# Mutating a nanobody against ribosomal protein bL21

The target is bL21, a protein of the large ribosomal subunit.

Target sequence: MVYAIVRAGGRQEKVSVGDFVTLNRVPGGAGSTIELPALLLVDGDKVTSAAADLAKVTVTAEILQDLRGPKIVIQKFKNKTGYKKRQGHRQELTKVKITGIK

Starting nanobody (VHH): QVQLQQSGGGLVQAGGSLRLSCAASGRTDDLMIVGWFRQAPGKEREFVGGIRLRKDSTTYADSVRGRFTISRDDAKATVYLQMNSLKPEDTAVYYCATARYYYPSMEERYFDIWGQGTQVTVSS

Modelled complex:
């Protein structure tokens, strides 16, 4: 069983080939191929964790579609004034499929 | 968040050299590529060269290969573009930019954080 821990948008994700992962917006559009930076590779009993070795690890993914996340309401306060501001926000996201780990 | 600060441009005679700097600040751990692009007056912005940070490999456009070299100083979070044997056709605004993923090609649409631009003028 092969999996990797990758860094995606400041977060860590555990991935295996065939997984779908939702990332912060990834430039490139549907059909594009990207490589995710690996932080750890596990292949059965073999664990790869040294940075020099991880630089050789390739985690590939295909961009499937851009998405928008659920609407959230952001409250902003200005200190010392009592000012309250609400604004709606939907996170810009991209769904990808992990196509290779090697 | 990442911010890019450029420096090092200016006016130089043909045959001369300049070194451009691109200093990154903020959350730089996510950066995978630093690319250099340039835009001459009336032309589309074009790729000049780039470095894949975690693989420590460089790629250059044919028009600059052998004359331009990309290097880095990780302690300063800075990438340099050394431009030698400059020609009048190298005159352009030069931009550094970063991407958070590796892509099969160096297209500008893949770069989401851009420096402010630096004018390079090469007189004949």
């Amino acid at each position: 069983m092969v999996y990797a821990i990758v860094r995606a948008g400041g977060r860590q994700e555990k991935v295996s080939v065939g997984d779908f992962v939702t990332l912060n917006r990834v430039p490139g559009g549907a059909g594009s191929t990207i490589e995710l930076p690996a932080l750890l590779l596990v292949d059965g009993d073999k664990v790869t964790s040294a940075a020099a070795d991880l630089a050789k690890v390739t985690v590939t993914a295909e961009i499937l579609q851009d998405l928008r996340g659920p609407k959230i309401v952001i409250q902003k306060f200005k200190n010392k004034t009592g000012y309250k501001k609400r604004q709606g926000h939907r996170q810009e996201l991209t769904k990808v499929k992990i196509t290779g780990i090697k | 968040q990442v911010q890019l600060q450029q420096s090092g441009g200016g006016l130089v005679q043909a045959g001369g050299s300049l070194r451009l700097s691109c200093a990154a600040s903020g959350r730089t751990d996510d950066l995978m590529i630093v690319g250099w692009f340039r835009q001459a007056p009336g032309k589309e912005r074009e790729f000049v060269g780039g470095i894949r940070l975690r693989k420590d490999s460089t790629t250059y456009a044919d028009s600059v290969r052998g004359r331009f070299t990309i290097s880095r100083d990780d302690a300063k979070a800075t990438v340099y573009l050394q431009m030698n044997s400059l020609k009048p056709e190298d005159t352009a605004v030069y931009y550094c930019a970063t991407a958070r993923y590796y892509y099969p090609s160096m297209e500008e649409r893949y770069f989401d954080i851009w420096g402010q631009g630096t004018q390079v003028t090469v007189s004949s």

All structures and outcomes here are computed predictions, untested by experiment. Residues are numbered sequentially along each chain, without an antibody numbering scheme.

The site centers on the target's Thr33–Leu36 strand and the adjoining Pro37. From the nanobody's third binding loop, CDR3, Tyr102 hydrogen-bonds backbone to backbone with target Glu35. Binder Tyr101 rests on a hydrophobic patch of target Leu23, Val26, Ile34 and Leu36, and binder Tyr103 lies against target Pro27 and Ile34. Salt bridges join Asp30 in CDR1 to target Arg7, and Lys55 in CDR2 to target Glu35.

Each round mutates the parent, meaning the best design so far, and is judged against it. All mutations are in the binder.

## Round 1: p.Arg100Pro and p.Arg109Glu

Replacing these CDR3 arginines ranks worse, so the starting design remains the parent. Arg100 and Arg109 hydrogen-bond to the target backbone at Arg25 and Gly28, respectively. Neither new side chain can donate such a bond: Pro100 only grazes target Pro37, and Glu109 rests against target Pro27. Binder Tyr103 also loses its hydrogen bond, and the cost cannot be assigned to either mutation alone.

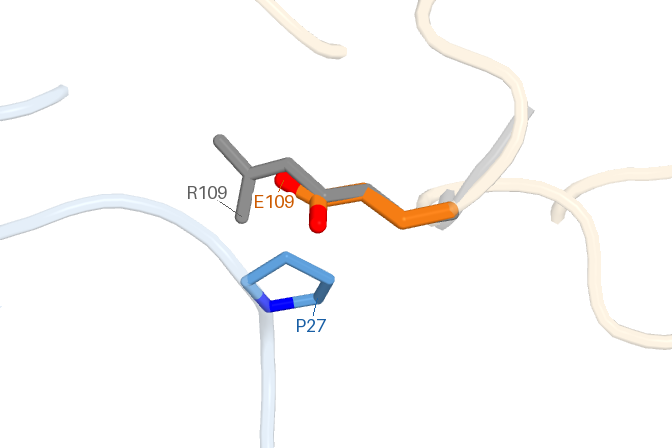
The p.Arg109Glu site near target Pro27, with the old binder laid onto the new pose, the old side chain gray, the new one orange and the target blue. Only one of the repeated predictions is pictured each time, with dashes for its possible hydrogen bonds; the discussion ignores those that don't recur across predictions.

## Round 2: p.Ile33Val and p.Arg109Glu

Pairing Glu109 with valine in CDR1 is predicted to boost binding, and both mutations enter the parent. Binder position 33 has no steady target contact before or after. Position 109 again gives up its bond to target Gly28, so that bond appears dispensable. Binder Arg27 and Asp30 now nestle against target Arg7, which may help, although this brings like charges together and binder Lys55 loses its salt bridge.

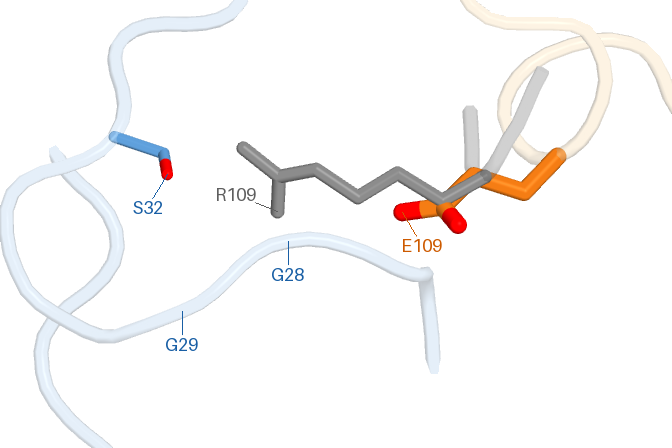
The p.Arg109Glu site with target Gly28, Gly29 and Ser32.

## Round 3: p.Met32Leu, p.Arg54Phe and p.Arg100Ile

These hydrophobic replacements, one in each loop, rank far worse and are dropped. In the parent, Met32 lies along target Glu35, Leu36 and Pro37, while Arg54 contacts target Pro37 and Ala55 and hydrogen-bonds to the backbone of target Ala38. Phenylalanine cannot supply that bond, but the variant has no reliable placement, so its contacts are unknown.

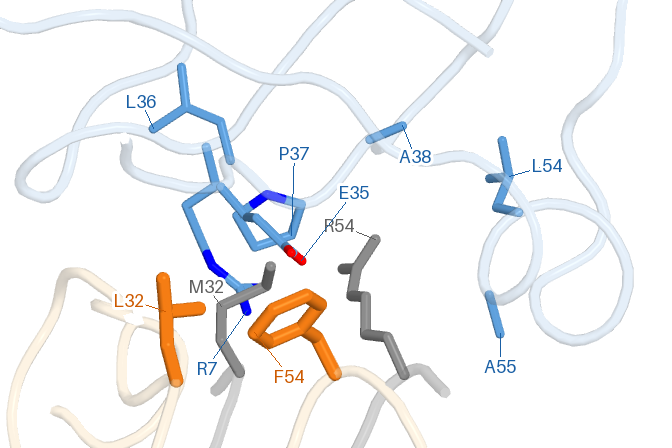
Mutations p.Arg54Phe and p.Met32Leu with target Arg7, Glu35 to Ala38, Leu54 and Ala55.

## Round 4: p.Arg27Met, p.Tyr101Phe and p.Tyr103Ile

The calculation strongly disfavors changing this CDR1 arginine and these CDR3 tyrosines together. The parent's Tyr101 and Tyr103 combine nonpolar packing with hydrogen bonds to the target backbone, at Gly9 and Pro27 respectively. Both replacements lack a hydroxyl, which may matter, though the modelled complex is too uncertain to show it.

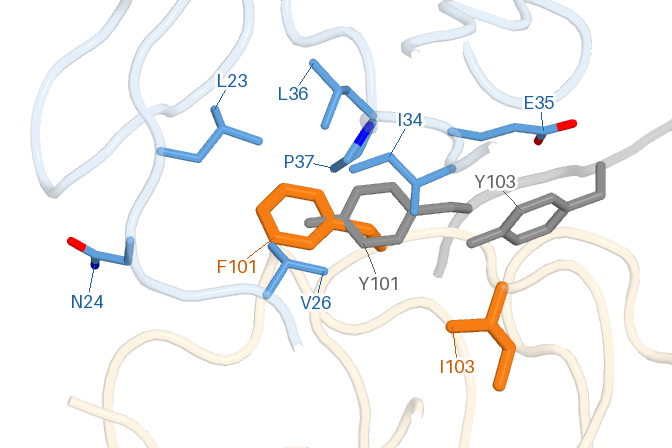
Mutations p.Tyr101Phe and p.Tyr103Ile with target Leu23, Asn24, Val26 and Ile34 to Pro37.

## Round 5: p.Arg54Tyr, p.Lys55Ile and p.Tyr101His

A large predicted loss follows from this CDR2 and CDR3 combination. It replaces Arg54 along with Lys55, which hydrogen-bonds to target Thr58 and the backbone of target Lys56. Histidine is also smaller and more polar than tyrosine, plausibly a poor match for the hydrophobic patch. No trustworthy pose emerges to separate these effects.

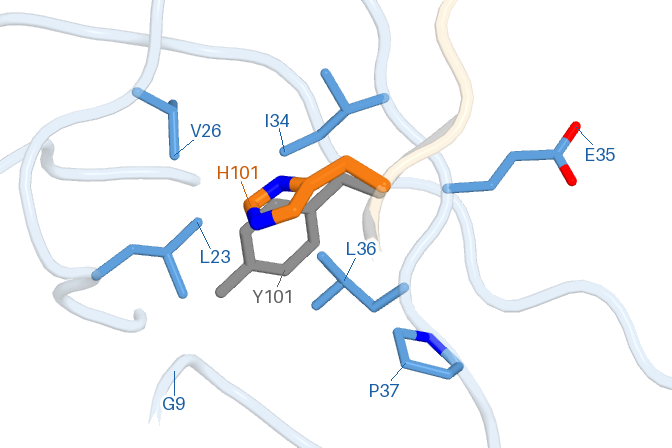
The p.Tyr101His variant laid onto the earlier design's pose, with target Gly9, Leu23, Val26 and Ile34 to Pro37.

## Round 6: p.Lys55His and p.Tyr103Ile

This pair is predicted to diminish binding sharply, and the parent stands. Histidine lacks the reach of Lys55 toward target Thr58, while isoleucine lacks the flat ring that Tyr103 offers target Pro27 and Ile34. Either could be responsible, and the variant cannot be placed with confidence.

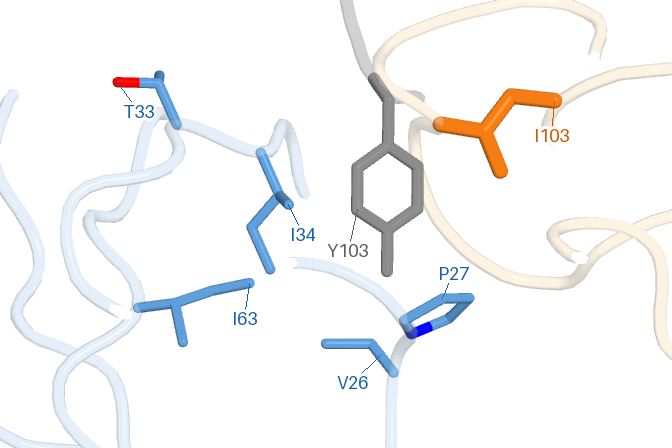
The p.Tyr103Ile site with target Val26, Pro27, Thr33, Ile34 and Ile63.

## Round 7: p.Val34Leu, p.Ser57Thr and p.Asp112Ala

These mutations, in CDR1, CDR2 and CDR3 respectively, rank better, and all three are carried forward. None of the positions touches the target steadily in either design, so contacts do not explain the gain. An indirect effect on loop shape is possible, but no single mutation can take the credit.

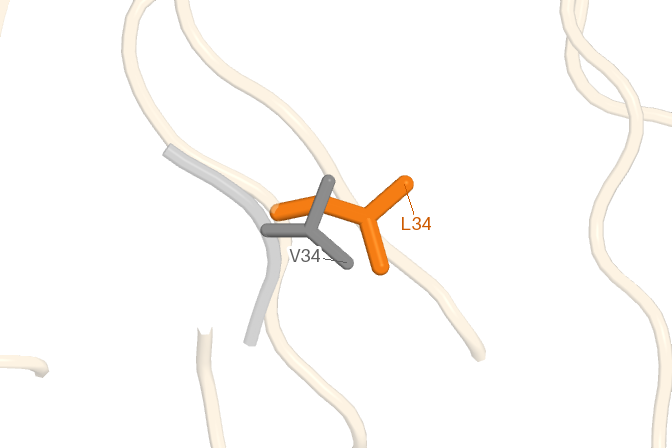
The p.Val34Leu site, with no target residue close enough to draw.

## Round 8: p.Tyr103Leu and p.Pro104Asp

Changing these CDR3 neighbors gives a predicted loss. Leu103 keeps the packing against target Pro27 and Ile34 but loses the hydrogen bond. Asp104 only brushes target Thr33, where proline sits snugly. Binder Tyr101 also trades its contacts with target Gly9 and Leu23 for others, suggesting that the disturbance spreads along the loop.

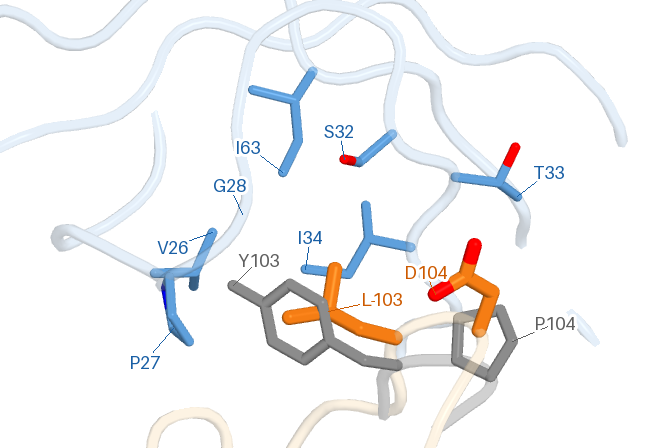
Mutations p.Tyr103Leu and p.Pro104Asp with target Val26 to Gly28, Ser32 to Ile34 and Ile63.

## Round 9: p.Asp29Ser, p.Arg100Pro and p.Glu107Arg

This trio ranks about level with the parent and is not adopted. In CDR1, Ser29 gives up only a faint contact with target Leu39, and position 107 in CDR3 has no steady partner. Arg100 is marginal in this parent, without its original bond to target Arg25, which may be why proline is tolerated here.

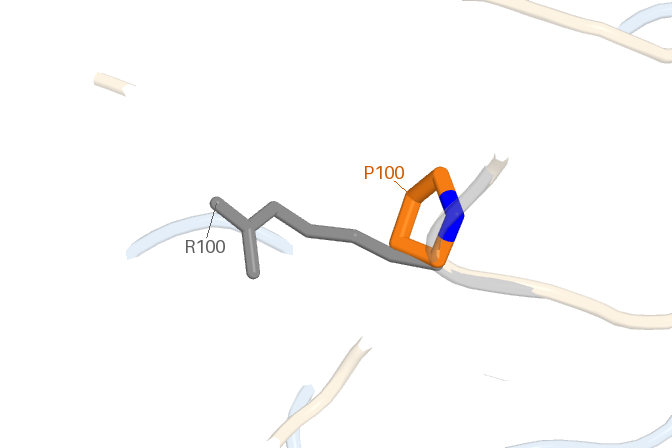
The p.Arg100Pro site, with no target residue within drawing range.

## Round 10: p.Arg100Pro, p.Ser105Glu and p.Glu107Arg

Predicted binding is essentially unchanged by these CDR3 mutations, and the parent is kept. Positions 105 and 107 make no steady target contact, consistent with their accepting new charges. Elsewhere, binder Lys55 gains a bond to the backbone of target Lys56, while binder Arg27 and Pro104 lose packing.

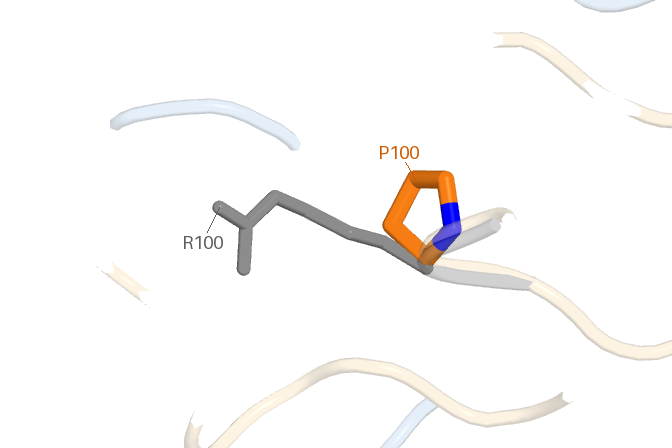
Mutation p.Arg100Pro in this variant, with no target residue near enough to show.

## Round 11: p.Arg100Gly and p.Tyr101Ser

Shrinking both CDR3 residues ranks far worse. Serine is too small to cover target Leu23, Val26, Leu36 and Pro37 as Tyr101 does, and glycine may loosen the loop. Both ideas are inferences from the parent, because the variant finds no dependable pose.

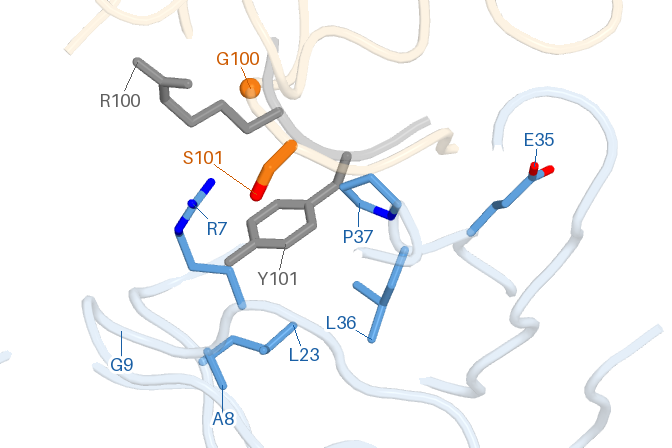
Mutations p.Tyr101Ser and p.Arg100Gly with target Arg7 to Gly9, Leu23 and Glu35 to Pro37.

## Round 12: p.Arg54Lys and p.Pro104Leu

Lysine in CDR2 with leucine in CDR3 is heavily disfavored. Lys54 keeps the positive charge, yet loses the bond to target Ala38 and the packing against target Pro37, and scarcely reaches target Ala55. Leu104 still meets target Thr33 and adds target Glu35. Arginine's shape and hydrogen bonding therefore seem important, although losing proline's rigidity could also contribute.

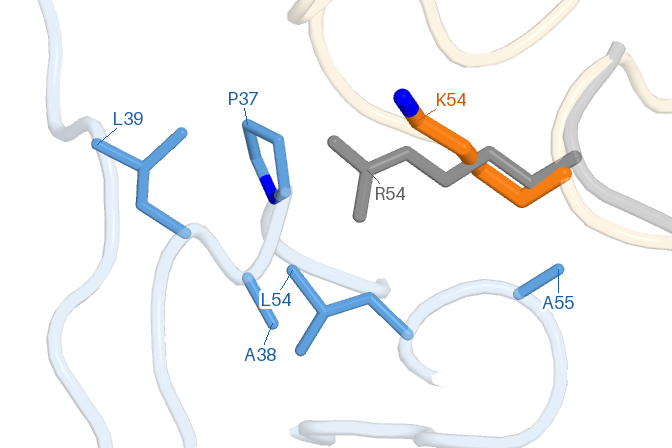
The p.Arg54Lys site with target Pro37, Ala38, Leu39, Leu54 and Ala55.

## Round 13: p.Met32Ile and p.Arg54Ile

Isoleucine at both positions brings a large predicted loss. Ile32 holds target Pro37 but loses methionine's contacts with target Glu35 and Leu36. Ile54 makes only glancing contacts and no bond to target Ala38. Short, branched side chains appear unable to reach across this surface as the long, flexible originals do.

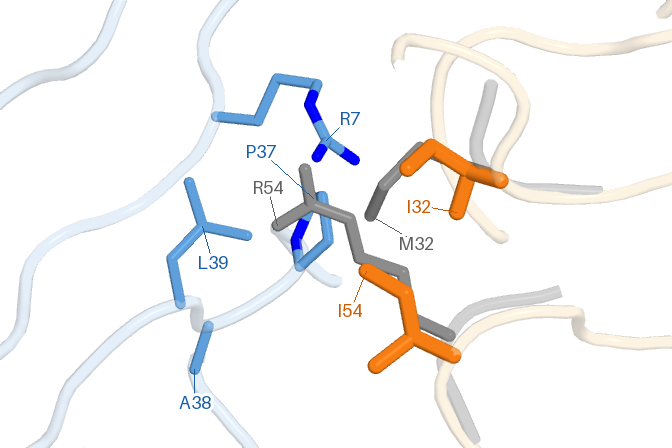
Mutations p.Arg54Ile and p.Met32Ile, the old binder laid onto the new pose, with target Arg7 and Pro37 to Leu39.

## Round 14: p.Met32Ile and p.Tyr101Val

Combining Ile32 with Val101 is expected to diminish binding greatly. The parent's Met32 and Tyr101 both lean on target Leu36 and Pro37, so shortening them may leave the center of the site poorly covered. The predicted arrangement is too doubtful to confirm this.

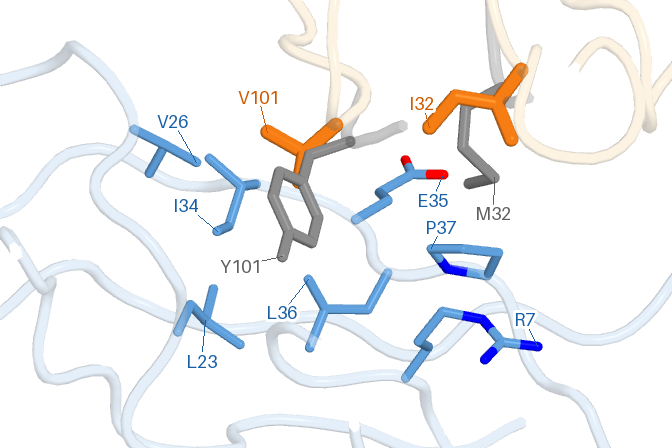
Mutations p.Tyr101Val and p.Met32Ile with target Arg7, Leu23, Val26 and Ile34 to Pro37.

## Round 15: p.Arg100Lys and p.Tyr103Arg

With these basic residues in CDR3, the design ranks far worse. Lys100 stays as peripheral as arginine. Arg103 keeps a hydrogen bond to target Pro27 and contact with target Ile34, but no longer lies against the proline, and binder Tyr101 loses its bond to target Gly9. A hydrogen bond from position 103 seems insufficient without tyrosine's fit.

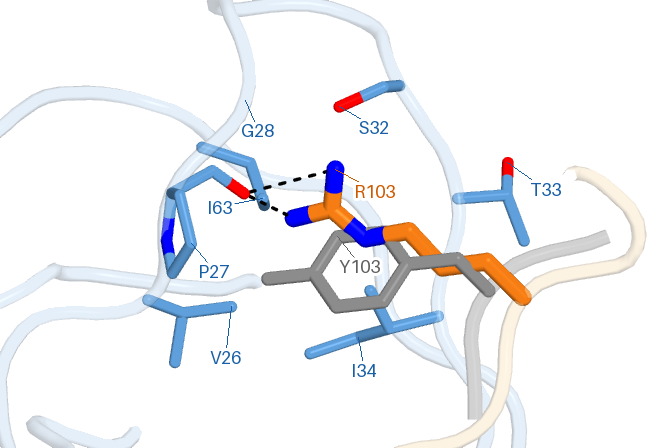
The p.Tyr103Arg site with target Val26 to Gly28, Ser32 to Ile34 and Ile63.

## Round 16: p.Asp29Gly, p.Tyr102Trp and p.Tyr110Ile

The calculation strongly disfavors this set. In the parent, Tyr102 rests on target Glu35 and pairs with its backbone, while Tyr110 covers target Pro27. Tryptophan could in principle keep the backbone bond, so its bulk or the accompanying mutations may be at fault. Without a credible pose, the cause stays open.

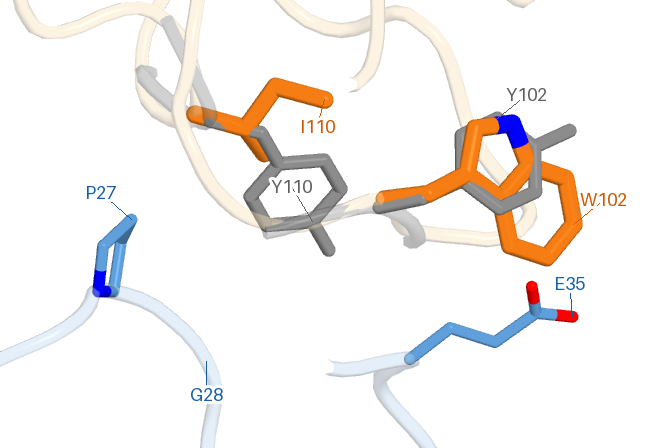
Mutations p.Tyr102Trp and p.Tyr110Ile with target Pro27, Gly28 and Glu35.

## Round 17: p.Arg100Tyr, p.Tyr101Phe and p.Tyr103Phe

These aromatic replacements in CDR3 produce a large predicted loss. Tyr100 merely skims target Pro37. Both phenylalanines still sit on hydrophobic target residues, but the hydrogen bonds to target Gly9 and Pro27 are gone. The tyrosine hydroxyls probably help position the loop, though neither is tested alone.

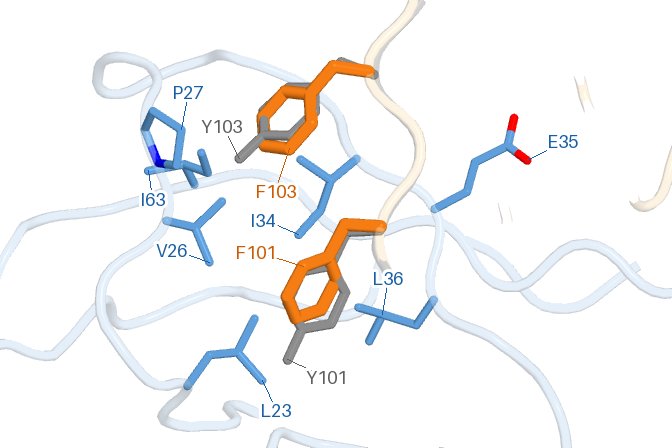
Mutations p.Tyr101Phe and p.Tyr103Phe with target Leu23, Val26, Pro27, Ile34 to Leu36 and Ile63.

## Round 18: p.Arg52Asn and p.Glu109Ser

Removing these charges ranks far worse, leaving the parent in place. Arg52 in CDR2 forms a salt bridge with target Glu35, whereas the shorter, neutral asparagine makes no steady contact. Position 109 only grazes target Pro27 either way, so the lost salt bridge is the likelier cause.

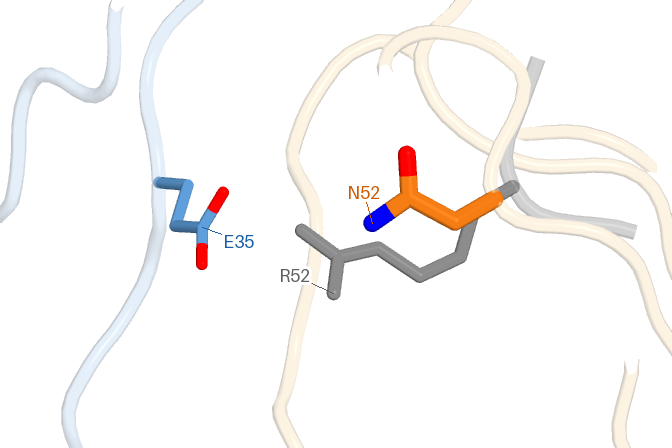
The p.Arg52Asn site with target Glu35.

## The final design

The best design comes from round 7 and ranks far better than the start. It carries p.Ile33Val, p.Val34Leu, p.Ser57Thr, p.Arg109Glu and p.Asp112Ala, and its interface is predicted with confidence.

Final sequence: QVQLQQSGGGLVQAGGSLRLSCAASGRTDDLMVLGWFRQAPGKEREFVGGIRLRKDTTTYADSVRGRFTISRDDAKATVYLQMNSLKPEDTAVYYCATARYYYPSMEEEYFAIWGQGTQVTVSS

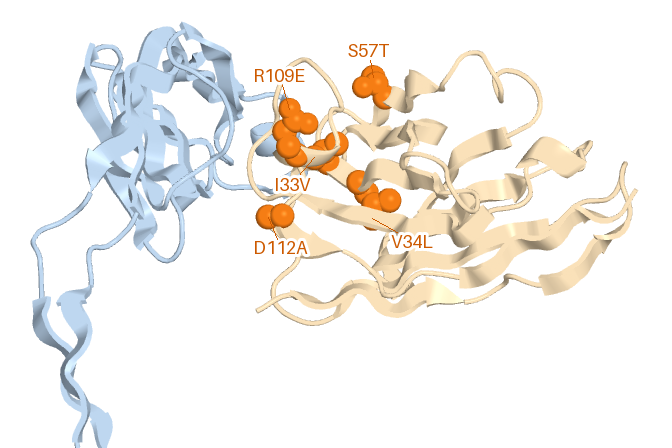
The whole final complex, target pale blue and binder pale orange, with side chains that differ from the start as orange spheres.

## What this target wants from a binder

The predictions favor keeping the central contacts and varying their surroundings: the gains come from positions that end up with little or no target contact. Because every round combines mutations, individual preferences are inferences.

In CDR3, they favor tyrosine at 101 and 103, giving a ring for the target's hydrophobic surface and a hydroxyl for its backbone at Gly9 and Pro27. Binder Tyr102 pairs with the target strand at Glu35, supported by binder Pro104 on target Thr33 and binder Tyr110 on target Pro27.

In CDR1, they favor flexible, nonpolar Met32 across target Glu35 to Pro37, with acidic Asp30 facing target Arg7. In CDR2, they favor arginine at 52 for the salt bridge to target Glu35 and at 54 for the backbone of target Ala38, while Lys55 reaches target Thr58.

Binder positions 29, 100, 105 and 107 tolerate some changes, without a predicted gain. The calculation disfavors designs that shrink the central tyrosines or strip their hydroxyls, put branched residues at 32, or replace Arg52 or Arg54, even when lysine preserves the charge at 54.